The binder covered a two-part surface on a DUF4251 domain-containing protein from Mucilaginibacter: one face of a lysine- and alanine-rich helix, and an adjoining patch of strands and loops bearing aromatic side chains.

Target: MKSVKILLILLLGTSGVPVYAQSTKAEKAAALKFAILKSVDSIEYTFVTFQGGQTYHLQVTRDSLTSVLPFTGSSISGNGYVDQTANLNLRSLDFGYTVKALKKNGRQVTITLNDVDDINKITLEIYENGNATLIINSVRRSRMIYQGYLYPGRAN

Starting binder, a helical minibinder of 63 residues: MSAEEEIQRLHQLISEFIDKGDEKSLEKVKKKYEEIIEKYGDNSEVIDILAMKEPFFEIIENQ

A model of the two together, with the target as the first chain:
């Protein structure tokens, strides 16, 4: 029943009363919107951000979370000083994943990594148009906030 | 404008198309995508970024 409802949502998004050329574009826009939201609920997407002339990402699948993200803050550990050349390269194969509704049909995703000790929480705020905010709370590093875009599917 | 700034612009145009759902906004996405490919198609970093959006562009180009 749930998979039938998901298919019907896509069909309903494409089956509105059309003005011919405009209904085709509206159907594509609705399909992108549903693909974005479905990717969050089915846990298959990539967050992309840009900084300093380079691209960075965080990819989430049901089985894994991986990231290459810029980090220019400071470590709060005396042993673990992190300078401007150290990326936040995460790899997790065991994480919790919860989704809350936001206004305007957005999604707040909370991810807790069970196999990475220095990350307290990862939060994604995602909107239907693909705009997203990524917040990473670390035990040892300053909190990072990234502005970017969410795409259905995985990175290369 | 750098390749990364052009790709950021592409993202903004895609978000506008999702919001508006009209031909004018879709044409802006297609035009910017083609401009990026034409100008930066030999740049492996750009191609890798665009490949991350491949499922997304499949929806846009379908039909």
């Amino acid at each position: 029943m749930k998979s039938v409802k998901i298919l019907l949502i896509l069909l309903l998004g494409t089956s509105g009363v059309p003005v011919y050329a405009q209904s085709t574009k509206a159907e594509k826009a609705a399909a992108l919107k549903f693909a974005i939201l479905k990717s969050v609920d089915s846990i298959e997407y990539t967050f992309v951000t840009f900084q300093g002339g380079q691209t960075y990402h965080l990819q989430v699948t049901r089985d894994s979370l991986t990231s290459v993200l810029p980090f220019t803050g400071s470590s709060i550990s005396g042993n673990g000083y992190v300078d401007q050349t150290a990326n936040l390269n995460l790899r997790s194969l065991d994480f919790g994943y919860t989704v809350k509704a936001l206004k305007k049909n957005g999604r707040q995703v909370t991810i807790t990594l069970n196999d990475v000790d220095d990350i307290n929480k990862i939060t994604l705020e995602i909107y239907e148009n693909g705009n997203a905010t990524l917040i990473i709370n670390s035990v040892r590093r300053s909190r990072m906030i990234y502005q970017g875009y969410l795409y259905p599917g995985r990175a290369n | 404008m750098s390749a990364e700034e052009e790709i950021q612009r592409l993202h903004q145009l895609i978000s506008e198309f999702i919001d508006k759902g009209d031909e004018k906004s879709l044409e802006k996405v297609k035009k910017k995508y083609e401009e990026i490919i034409e100008k930066y198609g030999d740049n492996s970093e750009v191609i890798d970024i665009l490949a991350m959006k491949e499922p997304f562009f499949e929806i846009i180009e379908n039909q």

At the outset, binder Phe17, Ile18, Phe56, Ile59 and Ile60 gathered around Leu32 on the target helix, while the binder's first helix reached across to target Phe50, Tyr149 and Tyr151. All structures and binding effects here were computed, and none was measured. Each mutant was built on, and compared with, the best design up to that point, called the reference.

## Mutant 1: H11V, G21Y, I59W

The interaction made by the H11V, G21Y, I59W mutant was predicted to lose much of the reference's strength. Binder His11 had hydrogen-bonded to target Tyr151, the Gly21 loop had made a backbone hydrogen bond with target Ala26, and binder Ile59 had rested on target Leu32. No reliable bound structure emerged, and the three substitutions could not be judged separately.

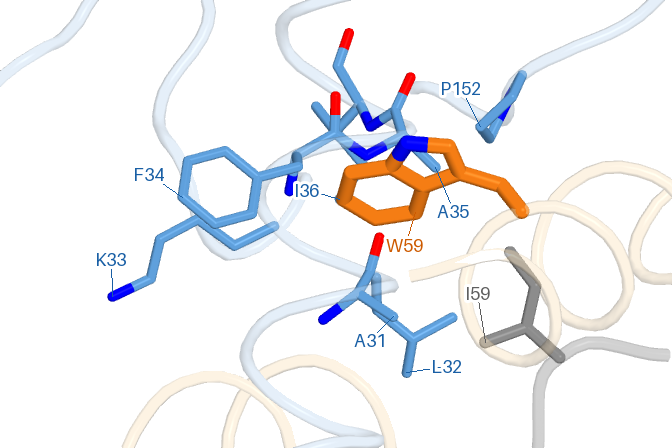
I59W overlaid on the earlier pose, with the old side chain gray, the new one orange and target residues, including Leu32 and Ala35, blue. Throughout, dashed lines are the polar contacts of just the one model drawn; a bond that most other predictions lack is treated as absent in the text.

## Mutant 2: I49P

With I49P, predicted binding improved, and this mutant became the reference. In the binder's third helix, Ile49 had leaned on target Thr55, whereas the proline made no lasting contact. Binder His11 exchanged target Tyr151 for Val48, and binder Leu26 reached target Lys28. Proline is often tolerated in a helix's first turn, so it may have helped by shaping the backbone there.

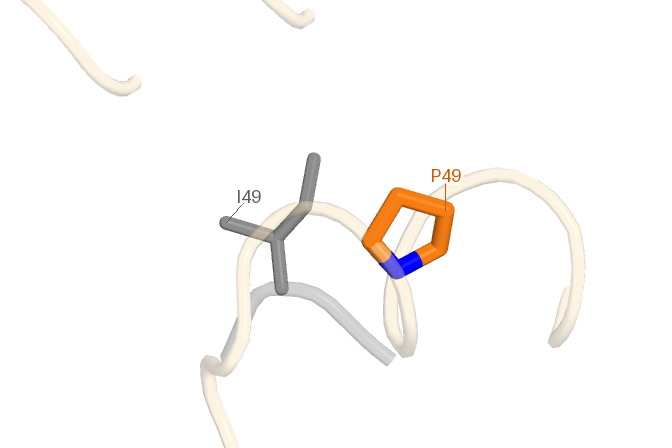
I49P, with the old binder laid onto the new pose and no target residue near enough to draw.

## Mutant 3: L26G, E54R, E61P

The L26G, E54R, E61P mutant's affinity was estimated to be far below the reference's. Binder Leu26 had lain against target Lys25 and Lys28, while binder Glu54 and Glu61 had only grazed the target. The mutant found no dependable pose. Glycine and proline can both unsettle helices, but no single substitution could be blamed.

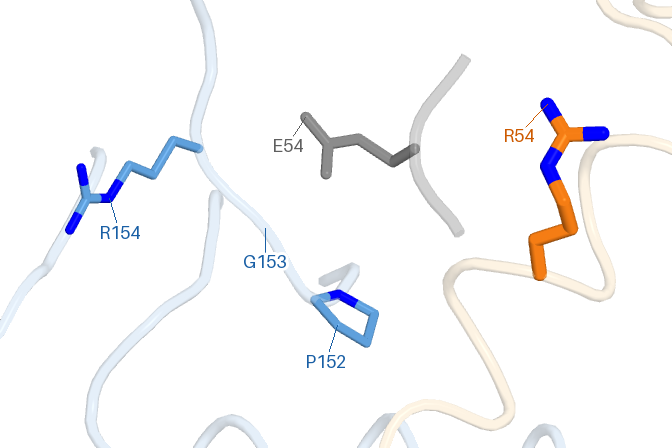
E54R overlaid on the earlier pose, beside target Pro152, Gly153 and Arg154.

## Mutant 4: F56Y

Per the model, binding after F56Y moved sharply downward. Binder Phe56 had sat among target Leu32, Ala35, Ile36, Tyr149, Tyr151 and Pro152, and the tyrosine mutant could not be placed with confidence. A hydroxyl in such nonpolar surroundings needs room and a hydrogen-bond partner, which this reference's geometry perhaps did not offer.

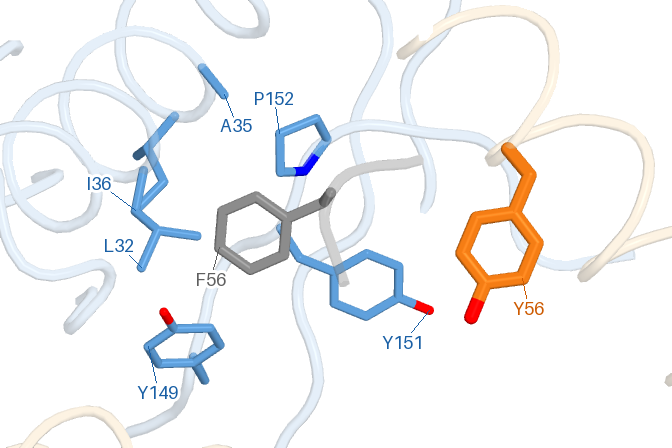
F56Y overlaid on the earlier pose, among target Leu32, Ile36, Tyr149, Tyr151 and Pro152.

## Mutant 5: Q63A

Swapping in Q63A gave a weaker predicted binder. The binder's terminal glutamine had just brushed target Lys28, and alanine just brushed target Ser23. Farther away, binder His11 lost target Val48 and binder Ala51 lost target Tyr151, hinting at a small change in seating.

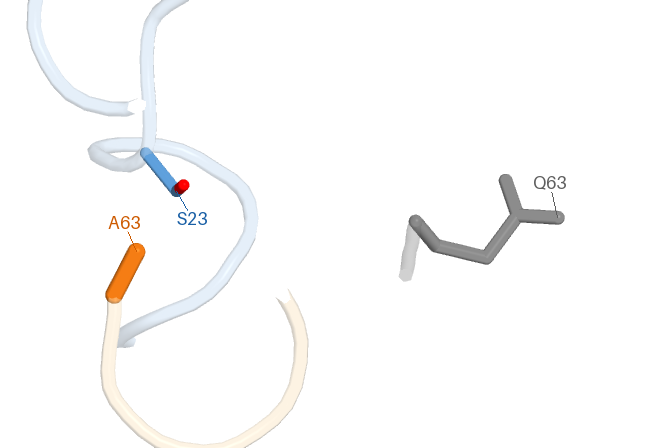
Q63A near target Ser23, with the old binder laid onto the new pose.

## Mutant 6: E54L

The E54L mutant's modelled interaction was far weaker than the reference's. Binder Glu54 had skirted target Pro152, Gly153 and Arg154, while leucine found no stable contact. Binder Leu26, Ala51 and Phe56 each lost a partner, although His11 recovered target Tyr151. Attraction between the glutamate and the target arginine may have mattered, but such faint contacts hardly explained so large a drop.

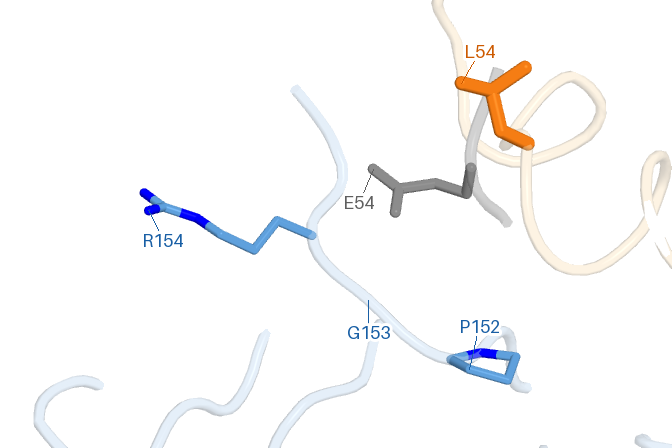
E54L beside target Pro152, Gly153 and Arg154.

## Mutant 7: E4T

With E4T, computed binding weakened. Early in the binder's first helix, Glu4 had lain against target Phe50, Gln54 and Thr55. Threonine gave up Thr55 but hydrogen-bonded to the backbone of target Gly53. That bond apparently did not make up for the other losses, which included binder His11 on target Val48 and binder Leu26 on target Lys28.

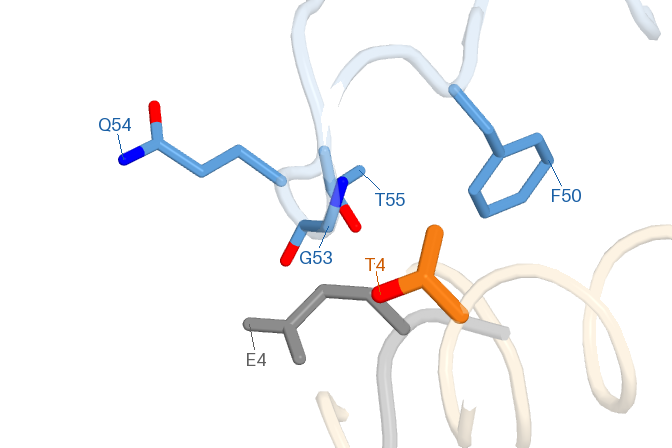
E4T with target Phe50, Gly53, Gln54 and Thr55.

## Mutant 8: I59V

The I59V mutant's estimated affinity fell well below the reference's. Binder Ile59 had touched target Ala31 and Leu32, with its backbone hydrogen-bonded to target Lys28. Valine, one carbon shorter, kept only Leu32. Isoleucine's reach probably helped seat the third helix against the target helix, and contacts gained with target Tyr151 did not compensate.

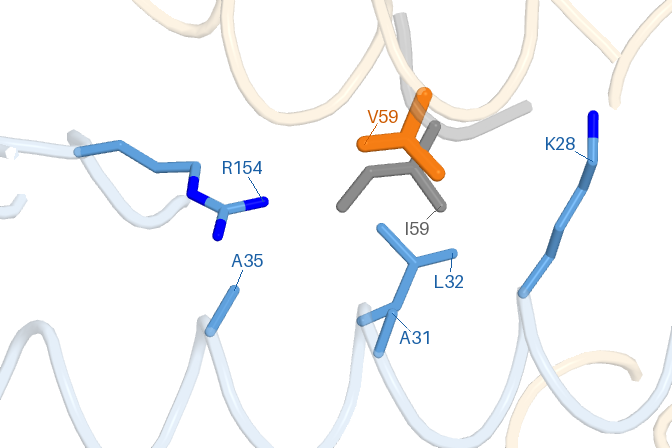
I59V facing target Lys28, Ala31, Leu32 and Ala35.

## Mutant 9: E61D

In the model, E61D sent binding steeply downward. Either acid at binder position 61 made only glancing contact with target Lys28, so the local contacts explained little. The pose shifted, however, and the binder's first helix lost contacts with target Val48, Phe50 and Thr55. Aspartate's poorer fit to helical backbones may have contributed.

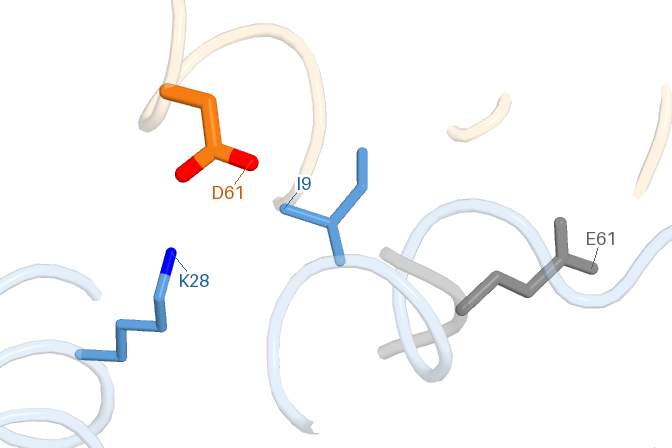
E61D with target Ile9 and Lys28, the old binder laid onto the new pose.

## Mutant 10: H11W, D22W, I59W

Introducing H11W, D22W and I59W left a much weaker predicted binder. Binder Trp11 kept target Tyr149 but lost Val48, and binder Trp22, like the aspartate, scarcely met target Lys25. Binder Trp59 lay on target Lys28, giving up isoleucine's contacts with target Ala31 and Leu32. The large rings seemed to fit poorly, though their separate effects were unresolved.

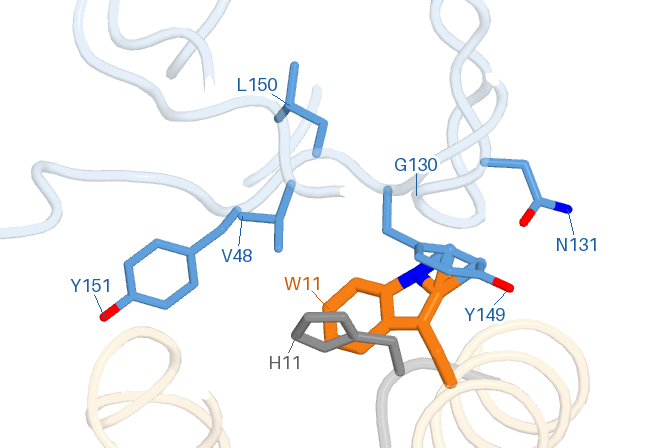
H11W near target Val48, Tyr149 and Tyr151.

## Mutant 11: Q63V

The Q63V mutant's interaction was computed to lose strength against the reference. Valine, like glutamine, only skimmed target Lys28. Binder Leu26, Ala51 and Phe56 each lost a contact, while His11 and Lys53 gained target Tyr151. Taken with the alanine result, this suggested that a longer, polar residue suited the binder's end.

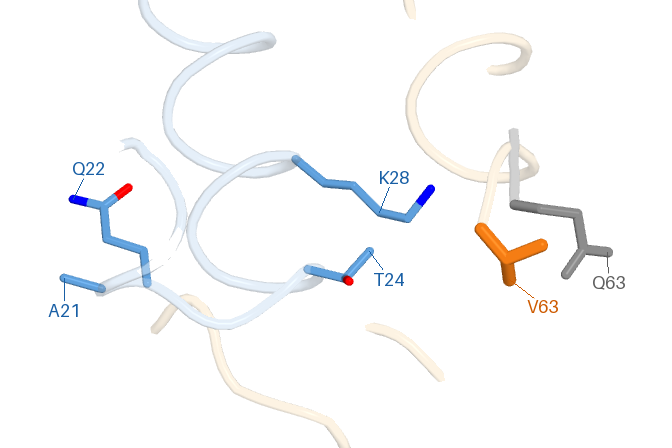
Q63V near target Ala21, Gln22, Thr24 and Lys28.

## Mutant 12: M52Y, K53M, P55I

With M52Y, K53M and P55I, predicted binding improved, and all three entered the reference. None of the replaced third-helix residues had held a consistent contact there. Now binder Tyr52 spread over target Thr46, Val48, Thr55 and Tyr151, binder Met53 met target Tyr151, and binder Ile55 met target Pro152.

The pose shifted, and binder Glu4 hydrogen-bonded to the backbone of target Gly52 and Gly53, while binder Gln8 left target Phe50. Covering the strands with largely nonpolar side chains plausibly helped, as might removing a helical proline, but the credit belonged to the set.

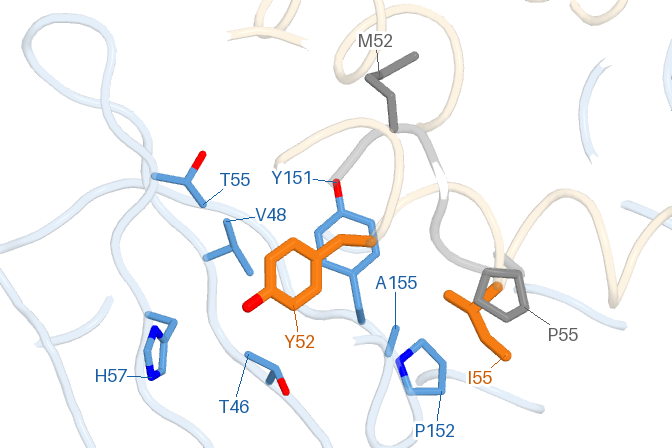
M52Y and P55I near target Thr46, Val48, Thr55, Tyr151 and Pro152, with the old binder laid onto the new pose.

## Mutant 13: I18L

The I18L mutant's affinity was estimated to be much lower than the reference's. In the binder's first helix, Ile18 had fitted against target Leu32, Lys33 and Asn129. Leucine kept all three and added target Ala29 and a backbone hydrogen bond to Lys33. The contacts did not account for the loss; isoleucine's branching may simply have fitted better.

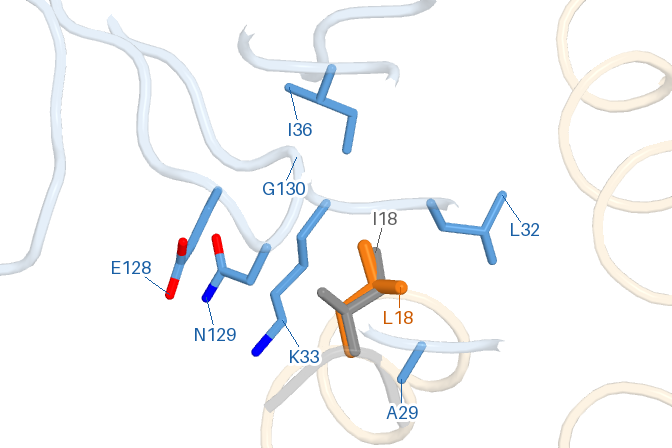
I18L among target Ala29, Leu32, Lys33 and Asn129.

## Mutant 14: S15T

Per the model, S15T moved binding neither clearly up nor down, and the reference kept serine. Binder Ser15 had hydrogen-bonded to target Asn131 and the backbone of Asn129. Threonine lost those bonds but nestled against target Asn129 and Tyr149, so its methyl group may have roughly repaid the loss.

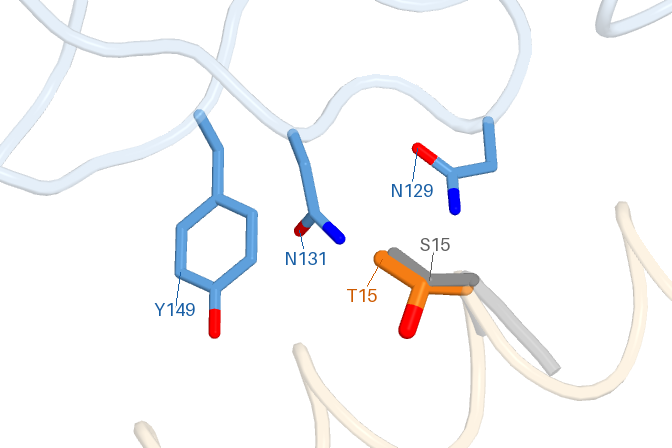
S15T beside target Asn129, Asn131 and Tyr149.

## Mutant 15: F56Y

Swapping F56Y into the current reference produced a stronger predicted binder, and the substitution was kept. Binder Tyr56 preserved phenylalanine's contacts with target Leu32, Ile36, Tyr151 and Pro152, and added a hydrogen bond to the backbone of target Leu150. Binder Ile59 also reached target Ala35, although Glu4 lost some contacts.

The same substitution had been very costly in mutant 4. The shift accompanying M52Y, K53M and P55I probably brought a partner within the hydroxyl's reach.

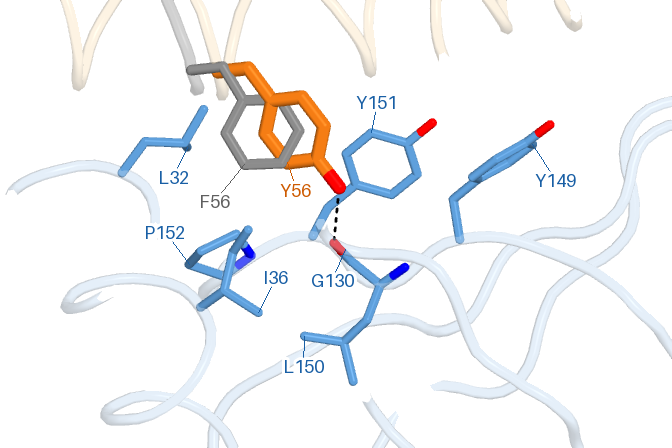
F56Y among target Leu32, Ile36, Leu150, Tyr151 and Pro152.

## Mutant 16: P49D

The P49D mutant's predicted interaction lost strength relative to the reference. Binder Pro49 by now rested on target Phe50. Aspartate traded that for a hydrogen bond to target Thr55, while binder Glu45 and Asp48 lost contacts with target Gly53 and Thr55. Proline's rigid, nonpolar ring seemed better suited to positioning the start of this helix.

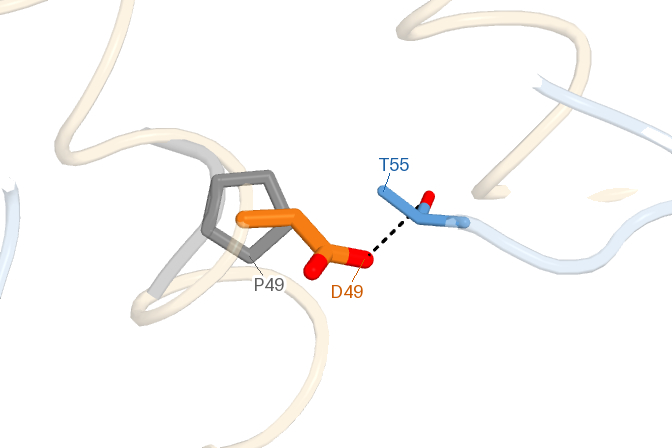
P49D beside target Thr55, with the old binder laid onto the new pose.

## What the target wanted

The best design was mutant 15, carrying I49P, M52Y, K53M, P55I and F56Y. It was predicted to bind far better than the starting binder, with a confidently modelled interface.

Final binder: MSAEEEIQRLHQLISEFIDKGDEKSLEKVKKKYEEIIEKYGDNSEVIDPLAYMEIYFEIIENQ

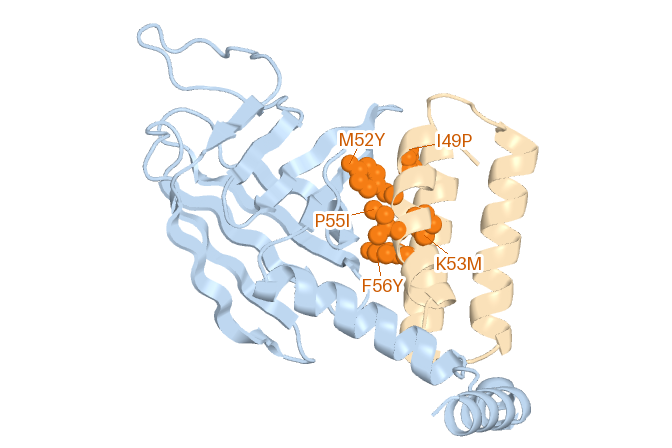
The final complex, with the target pale blue, the binder pale orange and side chains that differ from the start as orange spheres.

Along the target helix, the predictions favored a close nonpolar fit from binder Phe17, Ile18, Ile59 and Ile60, with isoleucine specifically at 18 and 59. Over the strands, they favored binder Pro49 against target Phe50, and Tyr52, introduced with Met53 and Ile55, across target Thr46, Val48 and Tyr151. Binder Tyr56 bridged both surfaces, but its hydroxyl paid off only in the pose where it could bond to the backbone of target Leu150.

At the edges, the favored design kept binder His11 bonded to target Tyr151 and a small hydroxyl-bearing residue at binder position 15 beside target Asn129. It also kept glutamates at binder positions 4, 54 and 61, and Gln63, which ended up against target Glu27, Lys28 and Ala31. The predictions argued against shortening or removing those long polar side chains, placing aspartate at 49, and adding several bulky rings around positions 11, 21, 22 and 59. Extra contacts or a new hydrogen bond alone did not reliably improve predicted binding.